Recognition of EthD by a nanobody

A histidine on a helix marks the binding site considered here on EthD, the ethyl tert-butyl ether degradation protein. Its ring offers both a flat face for packing and nitrogens for hydrogen bonding. The wider site combines helical surface with largely hydrophobic side chains from β-strands. All structures and binding effects described below are computational predictions, and none is a measurement.

Target sequence: MAGAKIVVLYPRPKDIEAFDRIYHDEHVPMVGEKMSHKTKVVISKVVASPQGEPPFHLVVELYYKSMADLQASAGSAGGKETVDHAHEISTGGAPIFLITEEETLTF

Starting nanobody sequence: QVQLQESGGGLVQAGGSLRLSCAASGNIFGLGLMGWYRQAPGKEREFVAAIALNGKTSYADSVKGRFTISRDNAKNTVYLQMNSLKPEDTAVYYCASVFSNYWGQGTQVTVSS

The two are predicted to dock like this:
């Protein structure tokens, strides 16, 4: 079974420095503690978009071995708490969640 | 205005059945993954079952084979059919949109031995 990802897109907050501090000080520990079954987390700060001002500030990817693991993680009480906190801290608008199945090609 | 409303809880003898309903208002149903969770006294809230918009389901091991989650997208409603109930299933059951901040208020299920 192909791996699965939760992709979280955070709109640009009004105060980027405050958001980054809260994200790293409060949200990251919560992800570590409460998002079970994850195999990797990648946090990507958006630096540019060819279309002008980027619509998102932060792109976060939570990796799982399977869709079943992803659903168990996100659906757990701790997973729901973590999703609720993401909504709470995203002062630039509601975060966008994308649930994906992935195929890895190596070159 | 977005709400989740659970119904169908109650008191039932061990081995019996209950069907829970979760009616959603607004566009919450289109957010994809919907789930049922439960919390027994003195315990953390735990996952019971989830169903994606395309109908794919997942279950906690403790309920697999006894509980069935389903959804009716036309009615914006998610169901949990609970068969072969055990006293260990006693809890407040909550419906949630997994990737949003919307929860139902909960419905009590009590299974007497």
């Amino acid at each position: 079974m192909a791996g699965a990802k939760i992709v979280v897109l955070y709109p640009r907050p009004k105060d980027i420095e405050a958001f980054d501090r809260i994200y790293h000080d409060e949200h990251v520990p919560m992800v570590g503690e409460k998002m079970s079954h994850k195999t990797k987390v990648v946090i990507s700060k958006v630096v540019a978009s060819p279309q002008g001002e980027p619509p998102f500030h932060l792109v976060v990817e939570l990796y799982y071995k399977s869709m079943a693991d992803l659903q168990a993680s996100a659906g757990s009480a701790g997973g729901k708490e973590t999703v609720d906190h993401a909504h709470e801290i995203s002062t630039g608008g509601a975060p966008i969640f994308l649930i994906t199945e992935e195929e890895t090609l190596t070159f | 205005q977005v709400q989740l409303q659970e119904s169908g809880g109650g008191l039932v003898q061990a081995g019996g059945s209950l069907r829970l309903s979760c009616a959603a208002s607004g566009n919450i149903f289109g957010l994809g993954l919907m789930g049922w969770y439960r919390q027994a006294p003195g315990k953390e809230r735990e996952f019971v079952a989830a169903i994606a918009l395309n109908g794919k389901t997942s279950y906690a091991d403790s309920v697999k084979g006894r509980f069935t989650i389903s959804r009716d997208n036309a009615k914006n409603t998610v169901y949990l059919q609970m068969n072969s109930l055990k006293p260990e299933d006693t809890a407040v059951y909550y419906c949630a949109s997994v990737f949003s901040n919307y929860w139902g208020q909960g419905t009590q299920v009590t299974v007497s031995s």

Residues are numbered sequentially along each chain, without an antibody numbering scheme. Every mutation is in the nanobody, and each trial is compared with the parent sequence, the best design up to that point.

Trial 1. Asn101Gln lengthens a CDR3 side chain that rests on target His87. Predicted affinity is essentially flat, and the parent sequence stays. Glutamine rests on the same histidine, with some reshuffling of contacts elsewhere. A longer neutral amide seems to offer nothing new.

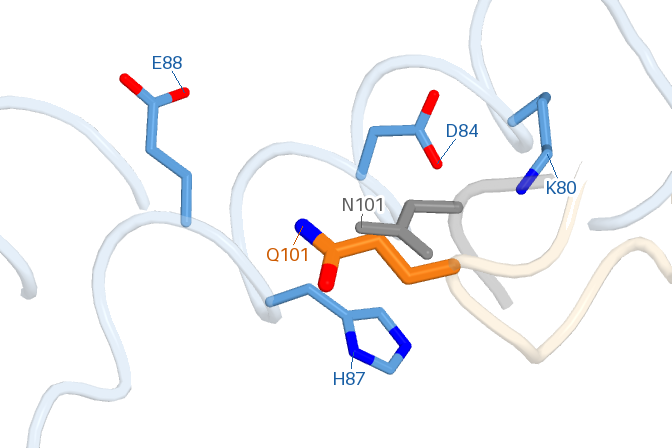
Asn101Gln near target Lys80, Asp84, His87 and Glu88, with the old side chain in gray, the new one in orange and target residues in blue. These views use one predicted model apiece and draw its polar contacts as dashes; the text goes by what most predictions agree on, which may be fewer bonds.

Trial 2. Thr57Asn replaces a CDR2 residue that only grazes target Gln71. The mutation appears neutral for predicted binding and is not kept. Asparagine grazes Gln71 too, so this peripheral position probably has little reason to prefer either small polar residue.

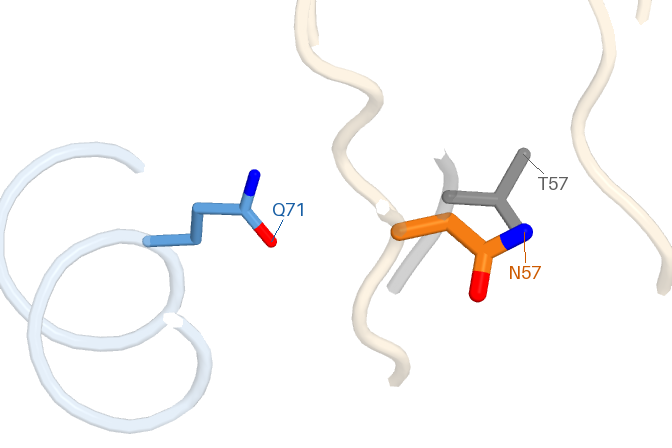
Thr57Asn beside target Gln71.

Trial 3. Phe99Trp enlarges the CDR3 ring that lies against a hydrophobic patch formed by target Ile6, Ala74, Val83, Phe97 and Ile99. The backbone at this position also hydrogen-bonds to target His87. Predicted binding worsens, and phenylalanine stays. No reliable bound arrangement emerges, perhaps because the indole is too bulky for the patch.

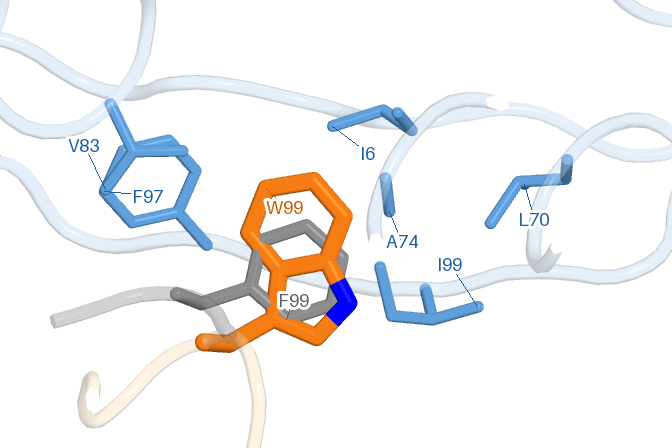
Phe99Trp among target Ile6, Leu70, Ala74, Val83, Phe97 and Ile99.

Trial 4. Phe99Ile puts a smaller, aliphatic side chain in place of the ring on that same patch. Computed affinity for the target falls, and the mutation is dropped. Again the complex cannot be modelled with confidence. Isoleucine branches next to the backbone and may lack the required reach or shape, which suggests that hydrophobicity alone is insufficient.

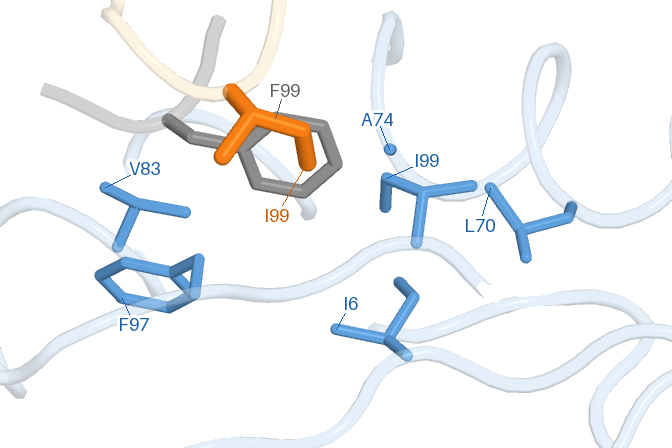
Phe99Ile among target Ile6, Leu70, Ala74, Val83, Phe97 and Ile99.

Trial 5. Ala52Lys + Thr57Asn + Ser97Gly changes two CDR2 residues that brush target Gln71 and a CDR3 serine whose backbone hydrogen-bonds to target Lys80. Predicted affinity goes down, so the parent sequence stands. The placement of the nanobody is uncertain. Since Thr57Asn is neutral alone, suspicion falls on the new charge or on a loop loosened by glycine, but the trial cannot separate them.

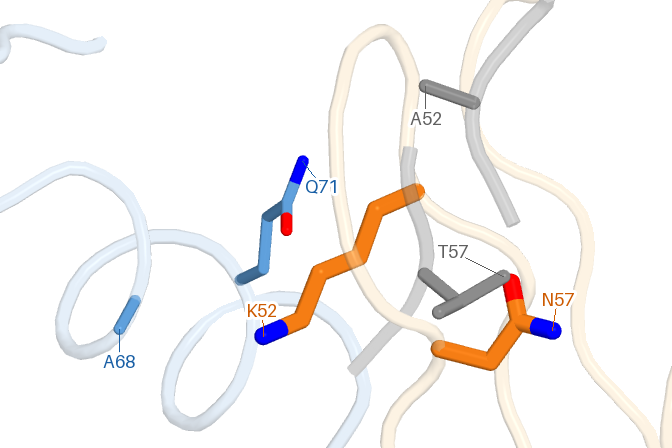
Ala52Lys and Thr57Asn near target Ala68 and Gln71.

Trial 6. Asn101Arg places a long, positively charged side chain where asparagine lies against target His87. The mutation appears to boost predicted binding greatly, and it enters the parent sequence. Arginine packs along target Val83, Asp84 and His87 and forms a salt bridge with Asp84, a pairing unavailable to the neutral amides and a likely source of the gain.

The nanobody also shifts on the target. Its framework Tyr37 moves a hydrogen bond from the backbone of target Gly75 to that of Gln71, its Arg45 takes up the Gly75 backbone, and its Phe47 leaves Gly75 and meets Ala68.

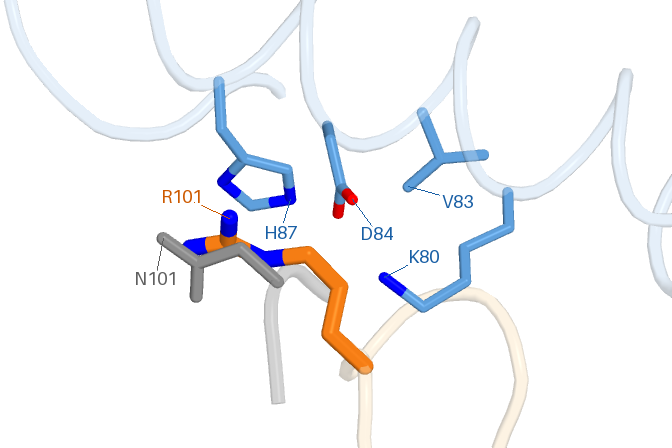
Asn101Arg with target Lys80, Val83, Asp84 and His87.

Trial 7. Leu33Ile + Phe99Ile alters the CDR1 leucine, now resting on target Ile99, and the CDR3 ring on the hydrophobic patch. Predicted binding worsens sharply, and neither mutation is kept. The calculation yields no dependable complex. This echoes Phe99Ile alone in trial 4, although Leu33Ile may add a cost of its own.

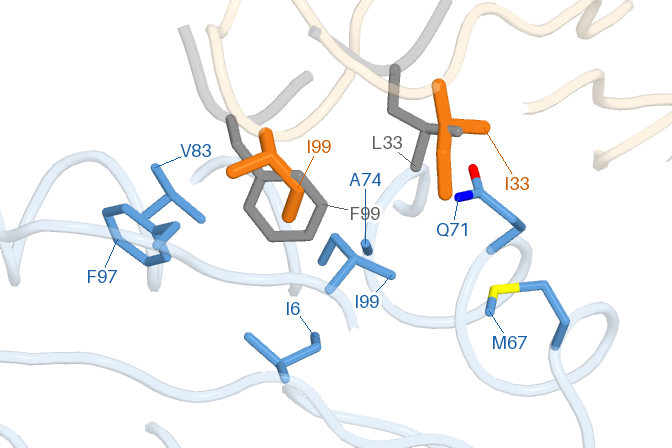
Phe99Ile and Leu33Ile with target Ile6, Met67, Gln71, Ala74, Val83, Phe97 and Ile99.

Trial 8. Val98Pro replaces the CDR3 residue lying over target Ala74 and Gly75, where small side chains leave the helix open to close approach. Computed affinity is lower, and valine stays. Proline covers the same residues, so the contacts do not explain the loss. Its restricted backbone may suit the neighboring nanobody Phe99 poorly.

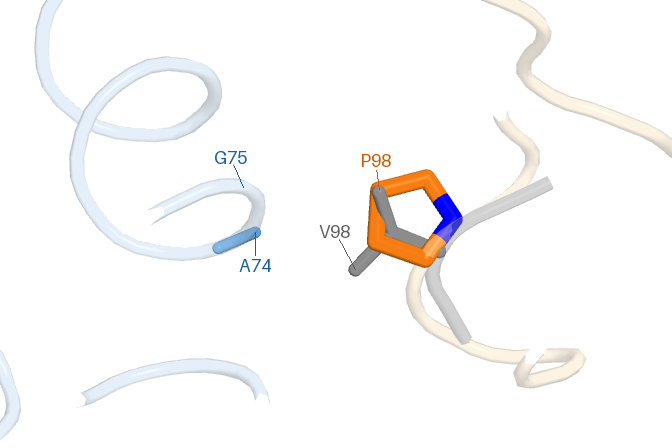
Val98Pro against target Ala74 and Gly75.

Trial 9. Phe99Leu exchanges the ring on the hydrophobic patch for an aliphatic side chain that branches farther out than isoleucine does. Predicted affinity is down, and the parent sequence is unchanged. Leucine holds on to target Ala74, Phe97 and Ile99 but loses Ile6 and Val83, while nanobody Arg45 loses its hydrogen bond to target Gly75. In this loop, leucine seems to cover the patch incompletely.

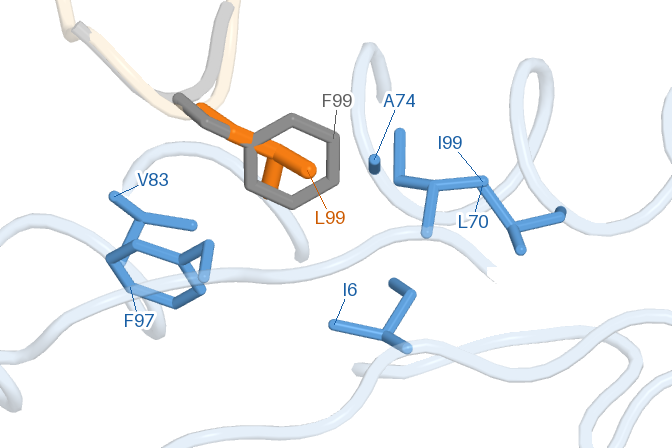
Phe99Leu among target Ile6, Leu70, Ala74, Val83, Phe97 and Ile99.

Trial 10. Ala52Tyr adds a large aromatic group at a CDR2 position with no steady contact to the target. The mutation appears neutral for predicted binding and is not adopted. Tyrosine packs on target Met67 and hydrogen-bonds to Gln71. These contacts are chemically reasonable, and it is unclear why they bring no net gain here.

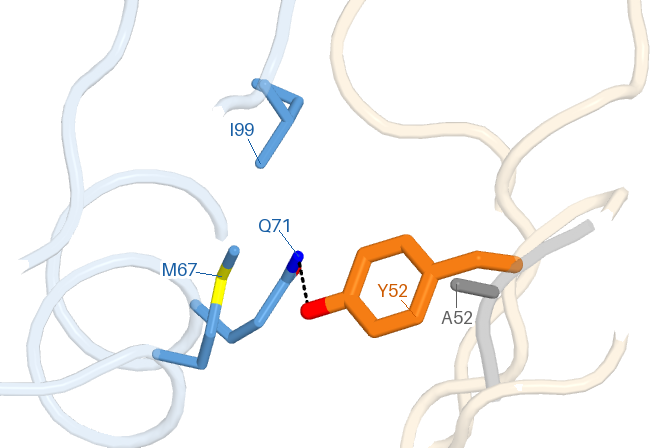
Ala52Tyr near target Met67, Gln71 and Ile99.

Trial 11. Lys56Asn + Val98Pro + Phe99Leu replaces a CDR2 lysine that forms a salt bridge with target Glu101, the valine over target Ala74 and Gly75, and the ring on the hydrophobic patch. Predicted binding improves, and all three mutations pass into the parent sequence.

Asn56 scarcely reaches target Glu101, and Pro98 keeps the contacts of valine. Leu99 now touches target Ile6 as well as Ala74, Phe97 and Ile99, and nanobody Tyr37 gains packing on target Gln71. Both CDR3 mutations are unfavorable alone, so proline may shape the loop in a way that seats leucine better. This trial cannot exclude a contribution from Asn56.

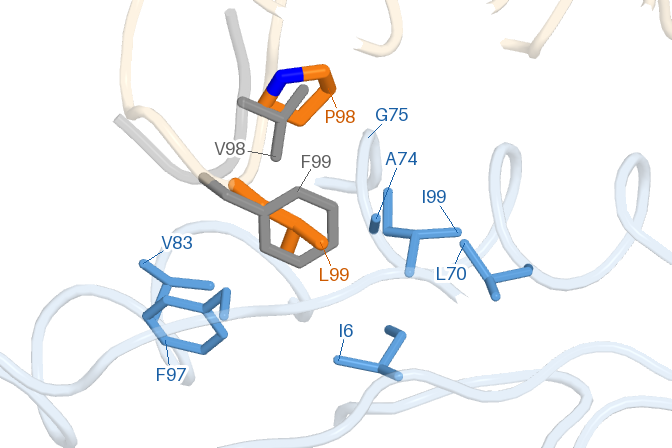
Phe99Leu and Val98Pro with target Ile6, Leu70, Ala74, Gly75, Val83, Phe97 and Ile99.

Trial 12. Asn56Lys reverses the CDR2 mutation, replacing the asparagine that skims target Glu101. Computed affinity is maintained, and the parent sequence keeps asparagine. Lysine packs on Glu101 and restores the salt bridge, which may be worth little because water competes for such charges. The result points to the Pro98 and Leu99 pair as the source of the preceding gain.

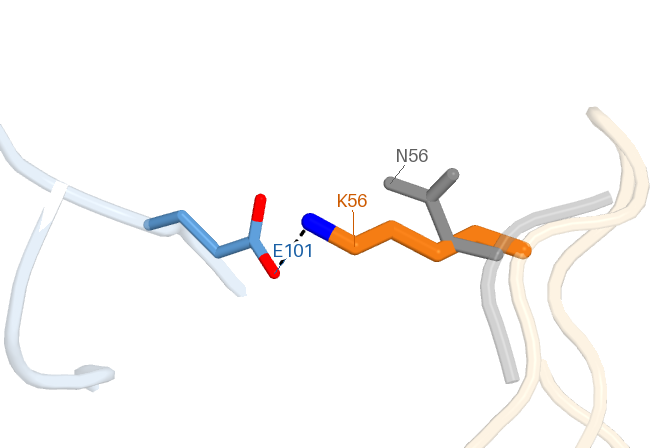
Asn56Lys beside target Glu101.

Trial 13. Leu33Tyr + Leu99Ser + Arg101Met changes the CDR1 leucine on target Gln71 and Ile99, the CDR3 leucine on the hydrophobic patch, and the arginine that pairs with target Asp84 and now hydrogen-bonds to His87. Predicted affinity drops steeply, and the set is discarded. No credible binding mode is found. Serine gives up hydrophobic surface, methionine gives up the charge and tyrosine may crowd the interface, but their individual effects are unknown.

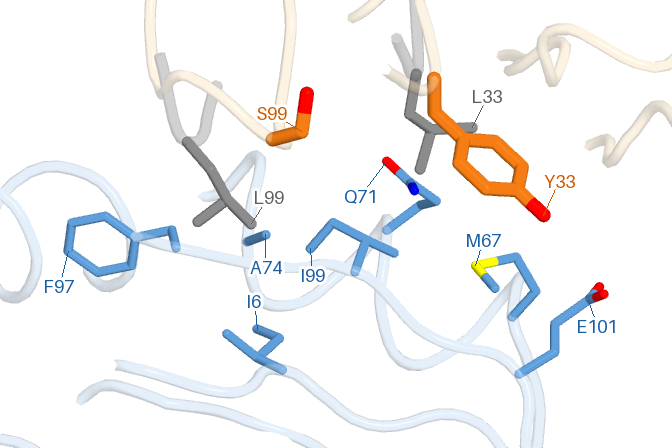
Leu33Tyr and Leu99Ser with target Ile6, Met67, Gln71, Ala74, Phe97, Ile99 and Glu101.

Trial 14. Arg101Lys keeps the positive charge of the side chain that engages target Val83, Asp84 and His87. The mutation appears to compromise predicted binding severely, and arginine stays. Lysine still packs on these residues and bridges to Asp84, but the hydrogen bond to His87 is gone, as is packing between nanobody Ser58 and target Met67. Charge alone seems inadequate: the broad guanidinium group of arginine can serve the aspartate and histidine together, which the compact amine of lysine apparently cannot.

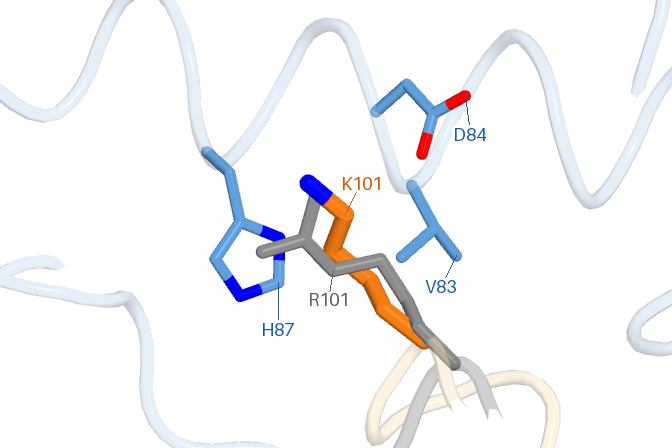
Arg101Lys with target Val83, Asp84 and His87.

Trial 15. Ala52Tyr is tried on the present parent sequence, where the alanine still has no lasting contact with the target. Predicted binding improves, and tyrosine is carried forward. It packs on target Met67 and hydrogen-bonds to Gln71 as in trial 10, but now also packs against Gln71, while nanobody Ser58 loses touch with Met67. The intervening mutations may allow the ring to lie more snugly along the helix.

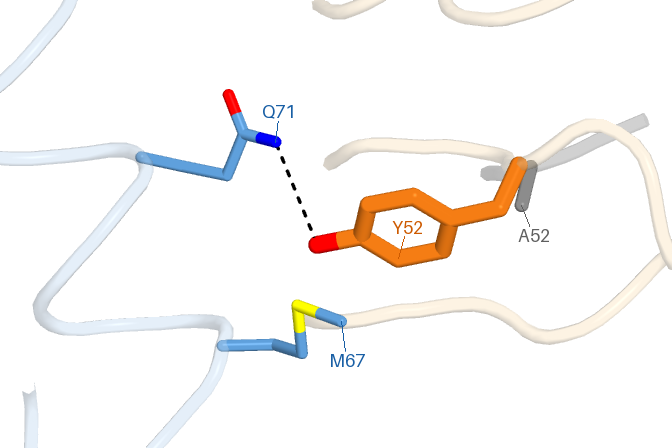
Ala52Tyr against target Met67 and Gln71.

Trial 16. Leu33Gly + Asn56Lys removes the CDR1 side chain resting on target Ile99 and replaces the asparagine at the fringe of target Glu101. Computed affinity rises, and both mutations join the parent sequence. Gly33 makes no steady contact, while Lys56 regains its salt bridge. Because that bridge is neutral in trial 12, glycine may be contributing, perhaps by leaving room for nanobody Tyr52. Neither mutation is tested alone in this background, so the credit remains unassigned.

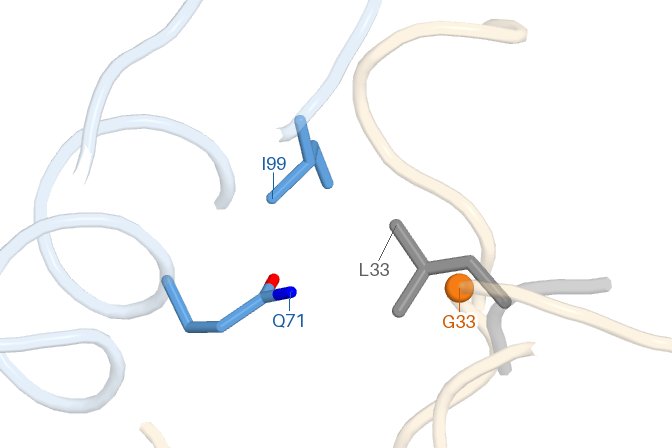
Leu33Gly near target Gln71 and Ile99.

Trial 17. Leu99Phe returns the original ring to the position where leucine contacts target Ile6, Ala74, Phe97 and Ile99. Predicted affinity falls sharply, and leucine stays. Phenylalanine touches all of these and adds target Leu70 and Val83, yet nanobody Arg101 loses its hydrogen bond to target His87. In the proline-containing loop, the larger ring may disturb the placement of arginine. Broader contact therefore need not mean a better fit.

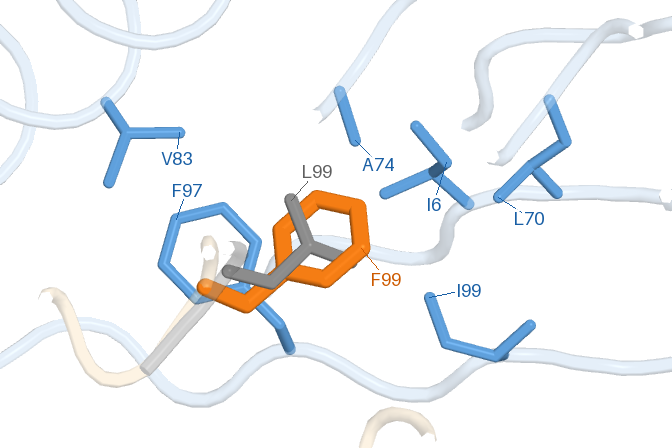
Leu99Phe among target Ile6, Leu70, Ala74, Val83, Phe97 and Ile99.

The best design is that of trial 16, which carries Leu33Gly + Ala52Tyr + Val98Pro + Phe99Leu + Asn101Arg relative to the start. Its interface is modelled with confidence, and its predicted binding is far better than that of the starting nanobody.

Final nanobody sequence: QVQLQESGGGLVQAGGSLRLSCAASGNIFGLGGMGWYRQAPGKEREFVAAIYLNGKTSYADSVKGRFTISRDNAKNTVYLQMNSLKPEDTAVYYCASPLSRYWGQGTQVTVSS

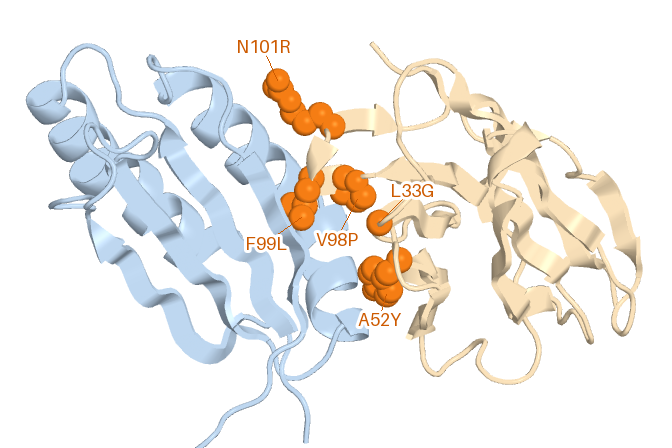
The final complex, with the target in pale blue, the nanobody in pale orange and the side chains that differ from the start as orange spheres.

The predictions favor a binder whose CDR3 serves two neighboring features of EthD. Target Asp84 and His87 call for arginine at nanobody position 101, able to form a salt bridge and a hydrogen bond together. The patch of target Ile6, Ala74, Phe97 and Ile99 calls for a hydrophobic residue at position 99 matched to its loop: phenylalanine after Val98 or, better, leucine after Pro98.

Along the helical surface from target Met67 to Gly75, the favored design lays down nanobody Tyr52 and framework Tyr37, both hydrogen-bonded to target Gln71, supported by packing from its Phe47, Ala50 and Trp103. Nanobody position 33 can do without a side chain, and the salt bridge from Lys56 to target Glu101 shows no benefit when tested alone.

The predictions disfavor lysine in place of Arg101, tryptophan or isoleucine at position 99, and separating Pro98 from Leu99. They also favor judging each side chain together with its neighbors, since the same mutation can fare differently in another parent sequence.